Minibinder variants against the lineage-specific thermal regulator protein

The target was the lineage-specific thermal regulator protein from Euryarchaeota.

Target sequence: MPLERLKKKLTTEVLWIYILSLLSRKSMYAYEVKAEIEKNFSFAPARITSYIVLYNLEKGGYVTSEWEDSENGRPNRKYYIITDSGKKLLKEGKSFINLVVSKIG

Starting binder sequence: SQEELDMYAEYADDVKNEKLKRRFKSIIRRMRAAGDNVSPDLVRQLKQVIAEIQQAEEEAKAANQ

Computed backbone of the complex, before any changes:
């Protein structure tokens, strides 16, 4: 169905823009991302997709990560921080989406 | 790559099902040891355990509704 395909193409398949939007507000751990997406954008990515997208964003220089030592016997965890390059990409992505919508009318 | 395996290890640390977590971590350890020689069977095992983890998480979510 065309509308369902559009929704998928604009949410789960471009998850990176939603993740950058969240990280522009605060740093967060990878395990928090799925819940924050659901809360803020009303769709549910697969949990592993968040990890893969964060990995690729870091590889591209759009986010960085820092290890935080566990205090309570939990495993050490990385939290992710948006970079200036990531902020620029977010702005460009939002601008492109706005342009497309305006041209469609 | 070793960075990609590090990402999978981070994902594994948040898996709630202890049996699946141990199995996933065992697969990652074997992939690290194999280096460039990761067999197709080992890749298949990785994909299978990810699918089982996703299924278990879906079942847990449905049970809480």
């Amino acid at each position: 169905m065309p509308l369902e395909r559009l929704k998928k193409k604009l949410t789960t398949e471009v998850l990176w823009i939603y993740i950058l939007s969240l990280l522009s507000r605060k740093s967060m751990y990878a395990y928090e991302v799925k819940a924050e997406i659901e809360k803020n954008f009303s769709f549910a990515p697969a949990r592993i997709t968040s990890y893969i997208v964060l990995y690729n964003l870091e590889k591209g220089g759009y986010v960085t990560s820092e290890w935080e030592d566990s205090e309570n016997g939990r495993p050490n965890r990385k939290y992710y921080i948006i970079t200036d390059s990531g902020k620029k990409l977010l702005k460009e992505g939002k601008s492109f989406i706005n342009l497309v919508v305006s041209k469609i009318g | 790559s070793q960075e990609e395996l590090d990402m999978y290890a981070e994902y594994a640390d948040d898996v709630k099902n202890e049996k699946l977590k141990r199995r996933f971590k065992s697969i990652i350890r074997r992939m690290r040891a194999a280096g460039d020689n990761v067999s197709p069977d080992l890749v298949r095992q990785l994909k299978q355990v990810i699918a089982e983890i996703q299924q278990a998480e879906e079942e847990a979510k449905a049970a809480n509704q």

All structures and outcomes here were predicted by a computational model, and none was tested experimentally.

Round 1 tried Asp14Lys + Gln54Leu. Asp14, in the binder's first helix, made a hydrogen bond to target Tyr51 and a salt bridge with target Arg77, while Gln54, in its third helix, grazed target Ala46 and Ile48. The variant was predicted to bind more weakly, and the starting design remained the incumbent. It could not be placed reliably on the target. A lysine facing an arginine was a plausible cause, but the two mutations were not separated.

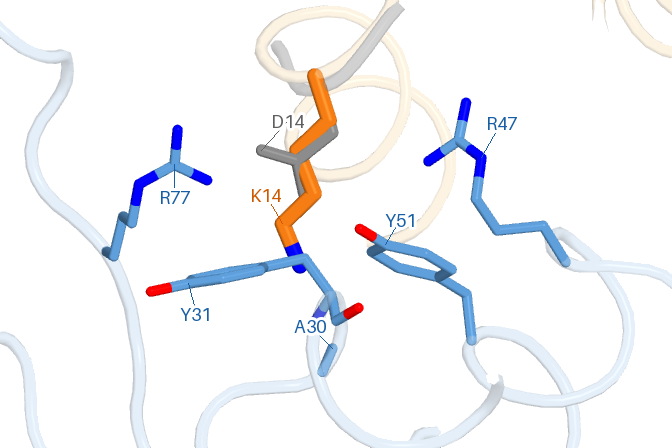
Asp14Lys laid onto the earlier design's pose near target Tyr31, Arg47, Tyr51 and Arg77, with the old side chain gray, the new one orange and target residues blue. In every panel, a dashed line is a polar contact in that particular model; the discussion ignores those that don't recur across predictions.

Round 2 tested Glu10Asp in the first helix, where the glutamate rested against target Tyr51 and hydrogen-bonded to target Tyr80. Predicted binding was about the same, and the mutation was not kept. The shorter aspartate still reached Tyr51 but lost the hydrogen bond, which suggested that this bond contributed little.

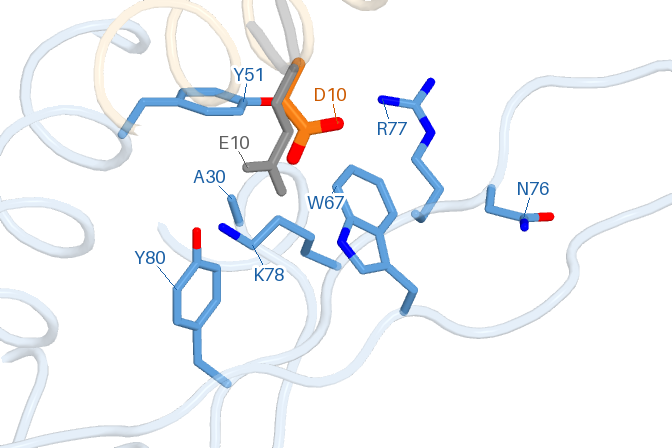
Glu10Asp with target residues including Tyr51, Arg77, Lys78 and Tyr80.

In round 3, Glu4Leu replaced a glutamate early in the first helix that lay against target Tyr55. The variant was predicted to bind more tightly and became the incumbent. Leucine met the same tyrosine, and binder Gln54 settled against target Ile48. An uncharged side chain probably suited the aromatic ring better than a carboxylate, which is costly to shield from water.

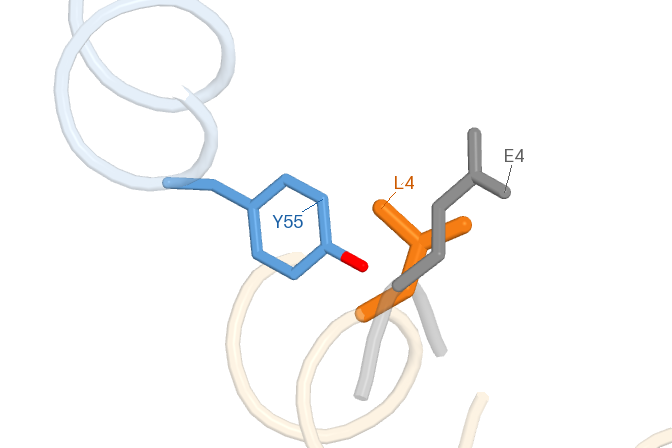
Glu4Leu beside target Tyr55.

Round 4 introduced Val15Tyr in the loop after the first helix, where valine made only glancing contact with target Arg47. The mutation was expected to hurt and was dropped. Tyrosine engaged Arg47 no better, and contacts changed elsewhere. Binder Phe24 and Ile53 met target Ile48 while binder Tyr8 left it, and binder Glu57 traded its salt bridge with Arg47 for contact with target Ala46. The bulky ring may have disturbed the fit around the arginine.

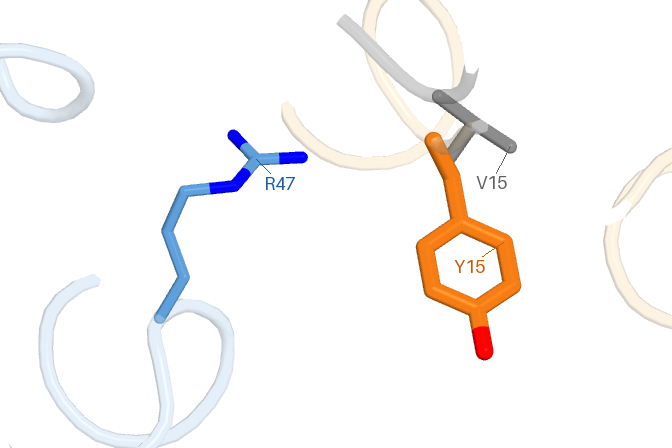
Val15Tyr beside target Arg47.

Round 5 tried Tyr11Ile. This first-helix tyrosine lay against target Arg47, Ile48 and Tyr51 and made a backbone hydrogen bond to Arg47. Weaker binding was predicted, so the incumbent stood. Isoleucine kept Ile48 and Tyr51 but lost Arg47, and the binder shifted. Despite some new contacts, binder Asp14 lost its salt bridge with target Arg77, and binder Tyr8 and Glu10 lost their packing. The large ring probably helped set the position of the whole helix.

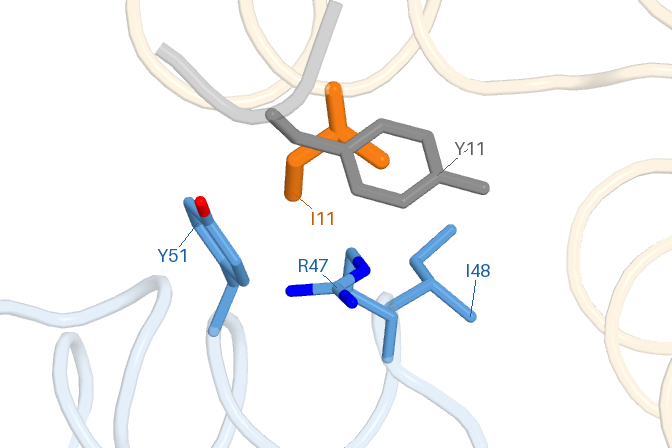
Tyr11Ile with target Arg47, Ile48 and Tyr51.

In round 6, Glu10Arg reversed the charge of a binder residue that leaned on target Tyr51. This variant was predicted to bind more weakly and was set aside. Arginine left Tyr51 for target Trp67 and Lys78, bringing its positive charge close to that of the lysine. Repulsion between the two was a likely contributor.

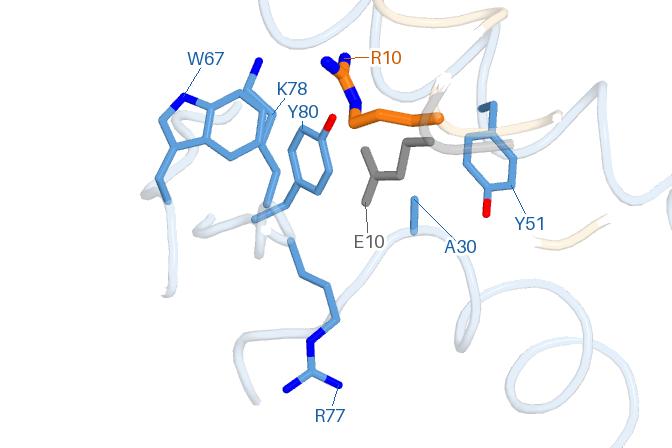
Glu10Arg with target residues including Tyr51, Trp67 and Lys78.

Round 7 tested Glu10Val, replacing the same glutamate beside target Tyr51 with a small hydrophobic residue. It too was expected to hurt, and glutamate stayed. Valine touched target Tyr51 and Trp67, but the salt bridge between binder Asp14 and target Arg77 disappeared. Since aspartate had been tolerated and arginine had not, position 10 seemed to favor a negative charge near the target's basic Arg77 and Lys78.

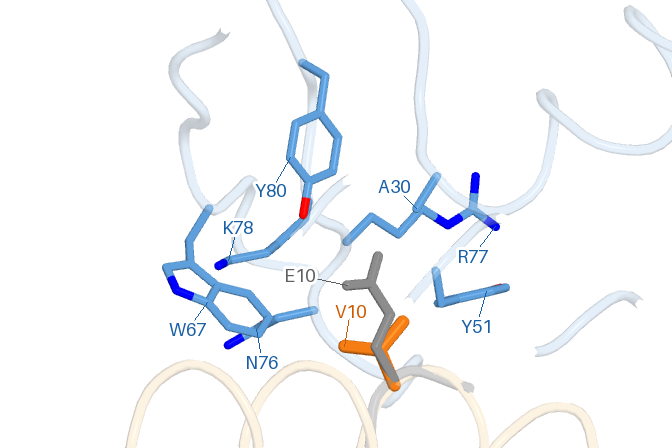
Glu10Val with target residues including Tyr51, Trp67, Arg77 and Lys78.

Round 8 made Gln54Glu in the third helix, where the incumbent's glutamine sat against target Ile48. Tighter binding was predicted, and the mutation was carried forward. Glutamate contacted target Ala46 and Ile48 and formed hydrogen bonds to the backbone of target Arg47 and Ile48. These two residues begin a helix, where backbone NH groups lack their usual partners, and a carboxylate probably capped them better than a neutral amide could.

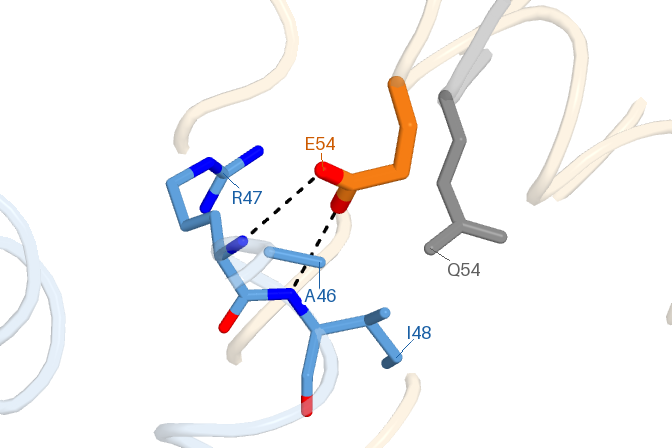
Gln54Glu with target Ala46, Arg47 and Ile48.

In round 9, Glu57Lys changed the residue one turn further along the third helix, which formed a salt bridge with target Arg47. The variant was predicted to bind far more weakly and was discarded. No dependable bound arrangement emerged, so its contacts were unknown. The simplest reading was that attraction to the arginine had become repulsion.

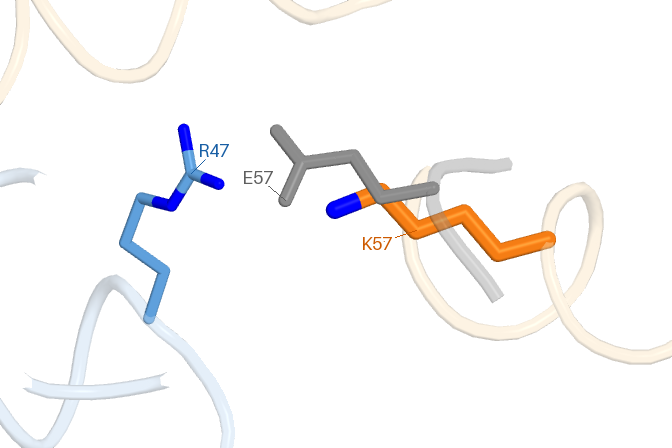
Glu57Lys beside target Arg47.

Round 10 tried Glu54Trp, replacing the glutamate that touched target Ala46 and Ile48 and hydrogen-bonded to the backbone of target Arg47 and Ile48. This was expected to hurt badly, and the incumbent was unchanged. Tryptophan retained only the contact with Ala46. Its side chain cannot accept hydrogen bonds as a carboxylate does, and it was probably also too large for the end of the target helix.

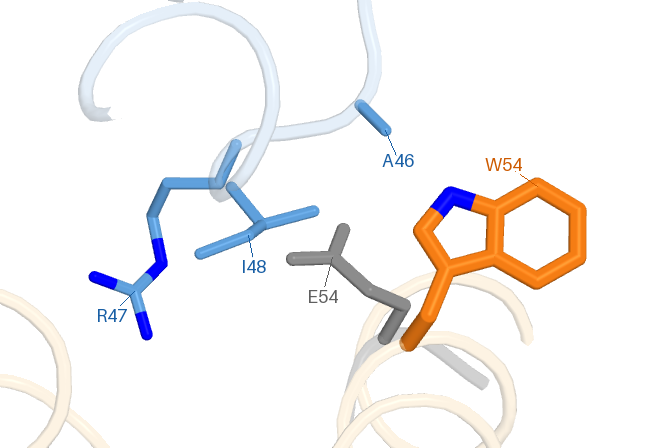
Glu54Trp with target Ala46, Arg47 and Ile48.

Round 11 tested Glu3Gly near the binder's N terminus, where glutamate only brushed target Tyr55 and Lys59. The mutation was expected to help, and the variant took over as incumbent. Glycine stayed at the fringe of Tyr55, and binder Tyr11 lost its backbone hydrogen bond to target Arg47. These contacts did not explain the gain.

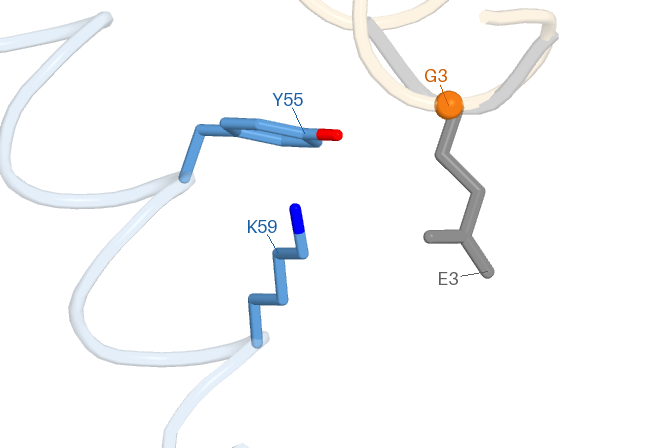
Glu3Gly with target Tyr55 and Lys59.

Round 12 combined Gly3Ala + Val15Thr. Both old residues had only marginal contacts, glycine with target Tyr55 and valine with target Arg47. The double mutant was predicted to bind more tightly, and both mutations were kept. Alanine remained peripheral, whereas threonine hydrogen-bonded to Arg47. Binder Asp14 also gained packing against target Tyr51, and binder Ser1 lost a hydrogen bond to Tyr55. Threonine offers a hydroxyl at about the size of valine, and alanine favors a helix more than glycine does, so either or both could have been responsible.

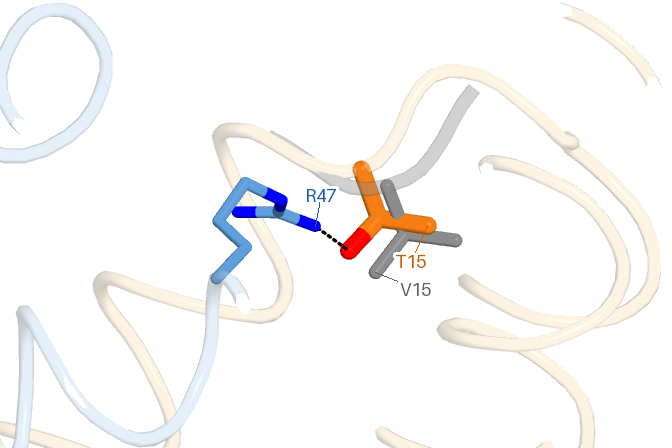
Val15Thr beside target Arg47.

In round 13, Asp14Asn removed the charge from a residue that lay against target Tyr31 and Tyr51, hydrogen-bonded to Tyr51 and paired with target Arg77. The prediction was for weaker binding, so aspartate was retained. Asparagine kept Tyr31 and made a backbone hydrogen bond to target Arg47, but lost Tyr51 and Arg77. The salt bridge from binder Glu58 to target Lys34 also went. Because the two side chains are so similar in shape, the charge was probably what mattered.

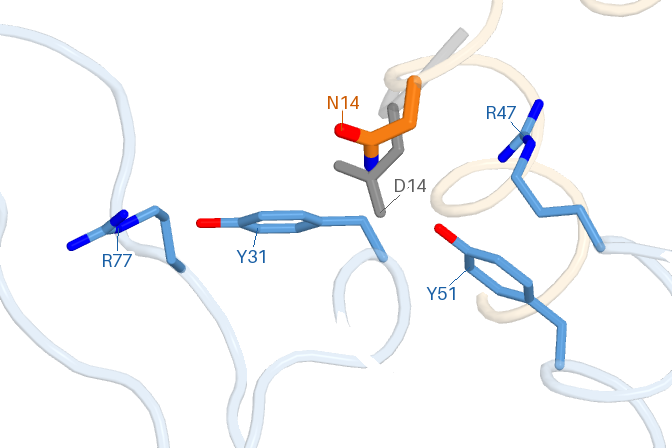
Asp14Asn with target Tyr31, Arg47, Tyr51 and Arg77.

Round 14 tried Asp13Glu + Glu58Gln. Binder Asp13, in the first helix, skimmed target Pro75 and Arg77, and binder Glu58, in the third, formed the salt bridge with target Lys34. Predicted binding hardly moved, and neither mutation was adopted. The longer Glu13 rested on Pro75, while Gln58 had no lasting contact with the target. Either both contacts were minor, or a gain at one offset a loss at the other.

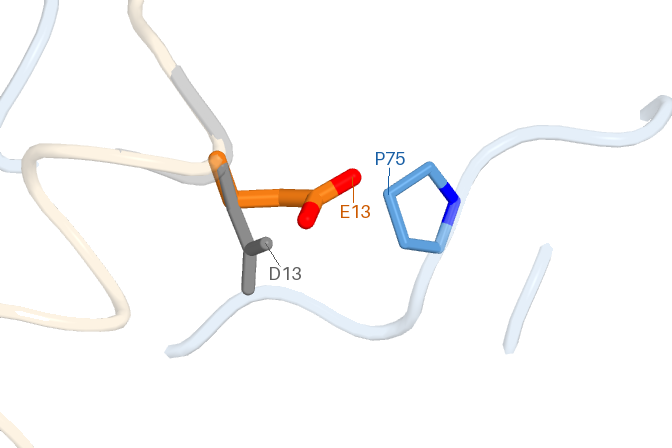
Asp13Glu beside target Pro75.

Round 15 tested Glu54Gln. The glutamate now nestled against target Ala46, Arg47 and Ile48 and still hydrogen-bonded to the backbone of the latter two. The reversion was expected to hurt and was not kept. Glutamine made no such bonds and scarcely reached Ala46 and Ile48, and binder Glu58 lost its salt bridge with target Lys34. In agreement with round 8, this pointed to a preference for a charged acceptor at the start of the target helix.

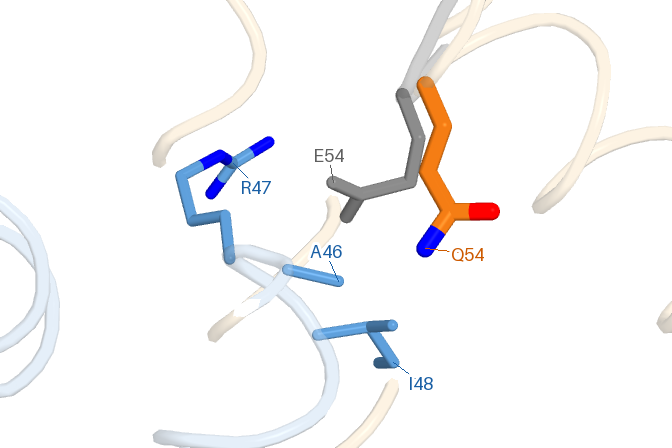
Glu54Gln with target Ala46, Arg47 and Ile48.

In round 16, Met7Leu altered a first-helix residue that fitted against target Tyr51, Ile52 and Tyr55. The variant was predicted to bind more weakly, leaving the incumbent in place. Leucine touched the same residues, so the contacts alone gave no explanation. The flexible, unbranched methionine may have followed this hydrophobic surface more closely.

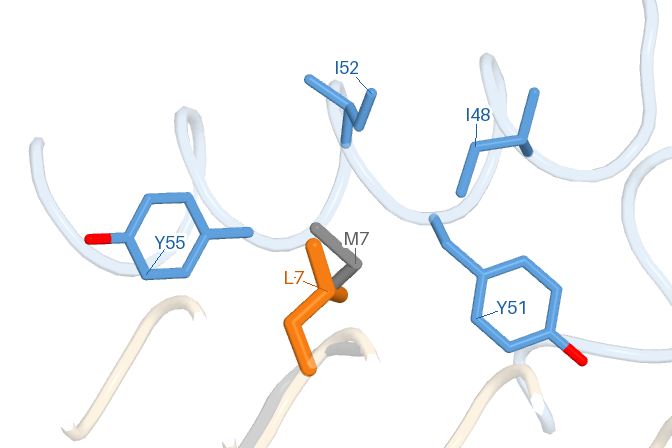
Met7Leu with target Ile48, Tyr51, Ile52 and Tyr55.

Round 17 combined Ala3Ser + Leu4Gln beside target Tyr55, which the alanine grazed and the leucine lay against. The pair was expected neither to help nor to hurt, and the incumbent stayed. Serine hydrogen-bonded to Tyr55, and glutamine took over the packing. Position 4 may have needed only an uncharged side chain, or the new bond may have made up for the loss of leucine.

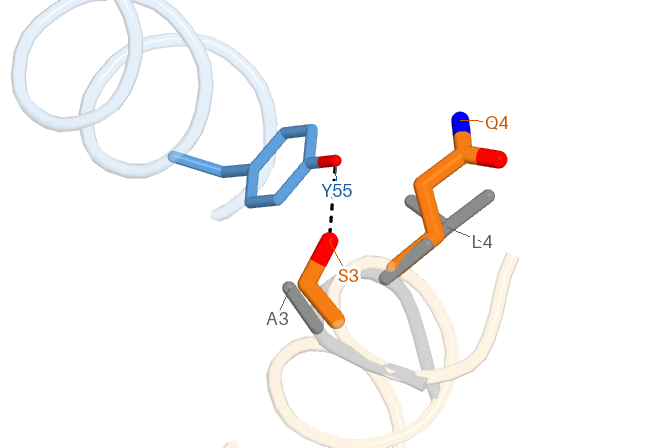
Ala3Ser + Leu4Gln beside target Tyr55.

The best design overall was the incumbent from round 12, which differed from the start by Glu3Ala + Glu4Leu + Val15Thr + Gln54Glu. It was predicted to bind far more tightly than the starting design, and its interface was modelled with confidence.

Final binder sequence: SQALLDMYAEYADDTKNEKLKRRFKSIIRRMRAAGDNVSPDLVRQLKQVIAEIEQAEEEAKAANQ

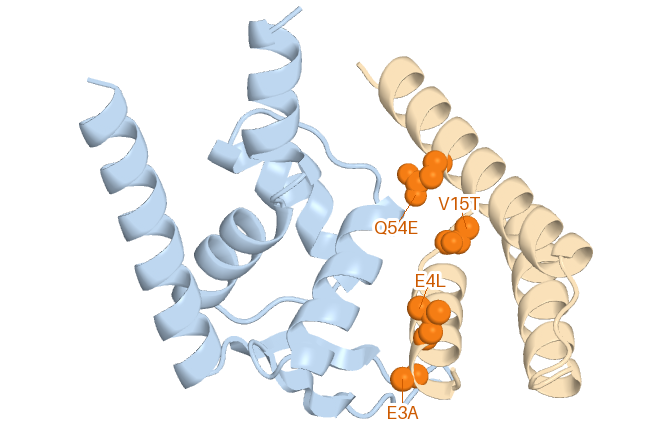
The whole final complex, with the target pale blue, the binder pale orange and the side chains that differ from the start shown as orange spheres.

Taken together, the predictions favored a binder that covered the target's helical patch of Ile48, Tyr51, Ile52 and Tyr55 with hydrophobic and aromatic side chains. On the binder, methionine was preferred to leucine at position 7, and tyrosine to isoleucine at position 11. Binder Tyr8 and Ile50 also covered target Ile48 but were never varied. Beside target Tyr55, uncharged residues at binder positions 3 and 4 fared better than the original glutamates.

Around that patch, the predictions favored acidic side chains on the binder: Glu54 to cap the target backbone at Arg47 and Ile48, Glu57 to pair with target Arg47, Asp14 to engage target Tyr51 and Arg77, and glutamate or aspartate at position 10, near target Lys78. A small polar residue such as threonine appeared to suit binder position 15, although it was never tested alone. The evidence was thinner for the salt bridges from binder Glu58 and Lys61 to target Lys34 and Glu38, respectively. The changes predicted to hurt most were lysine at binder position 57 and tryptophan at 54. The predictions also argued against neutralizing the acids at 10, 14 or 54, placing a positive charge at 10 or probably 14, and putting a bulky ring at 15.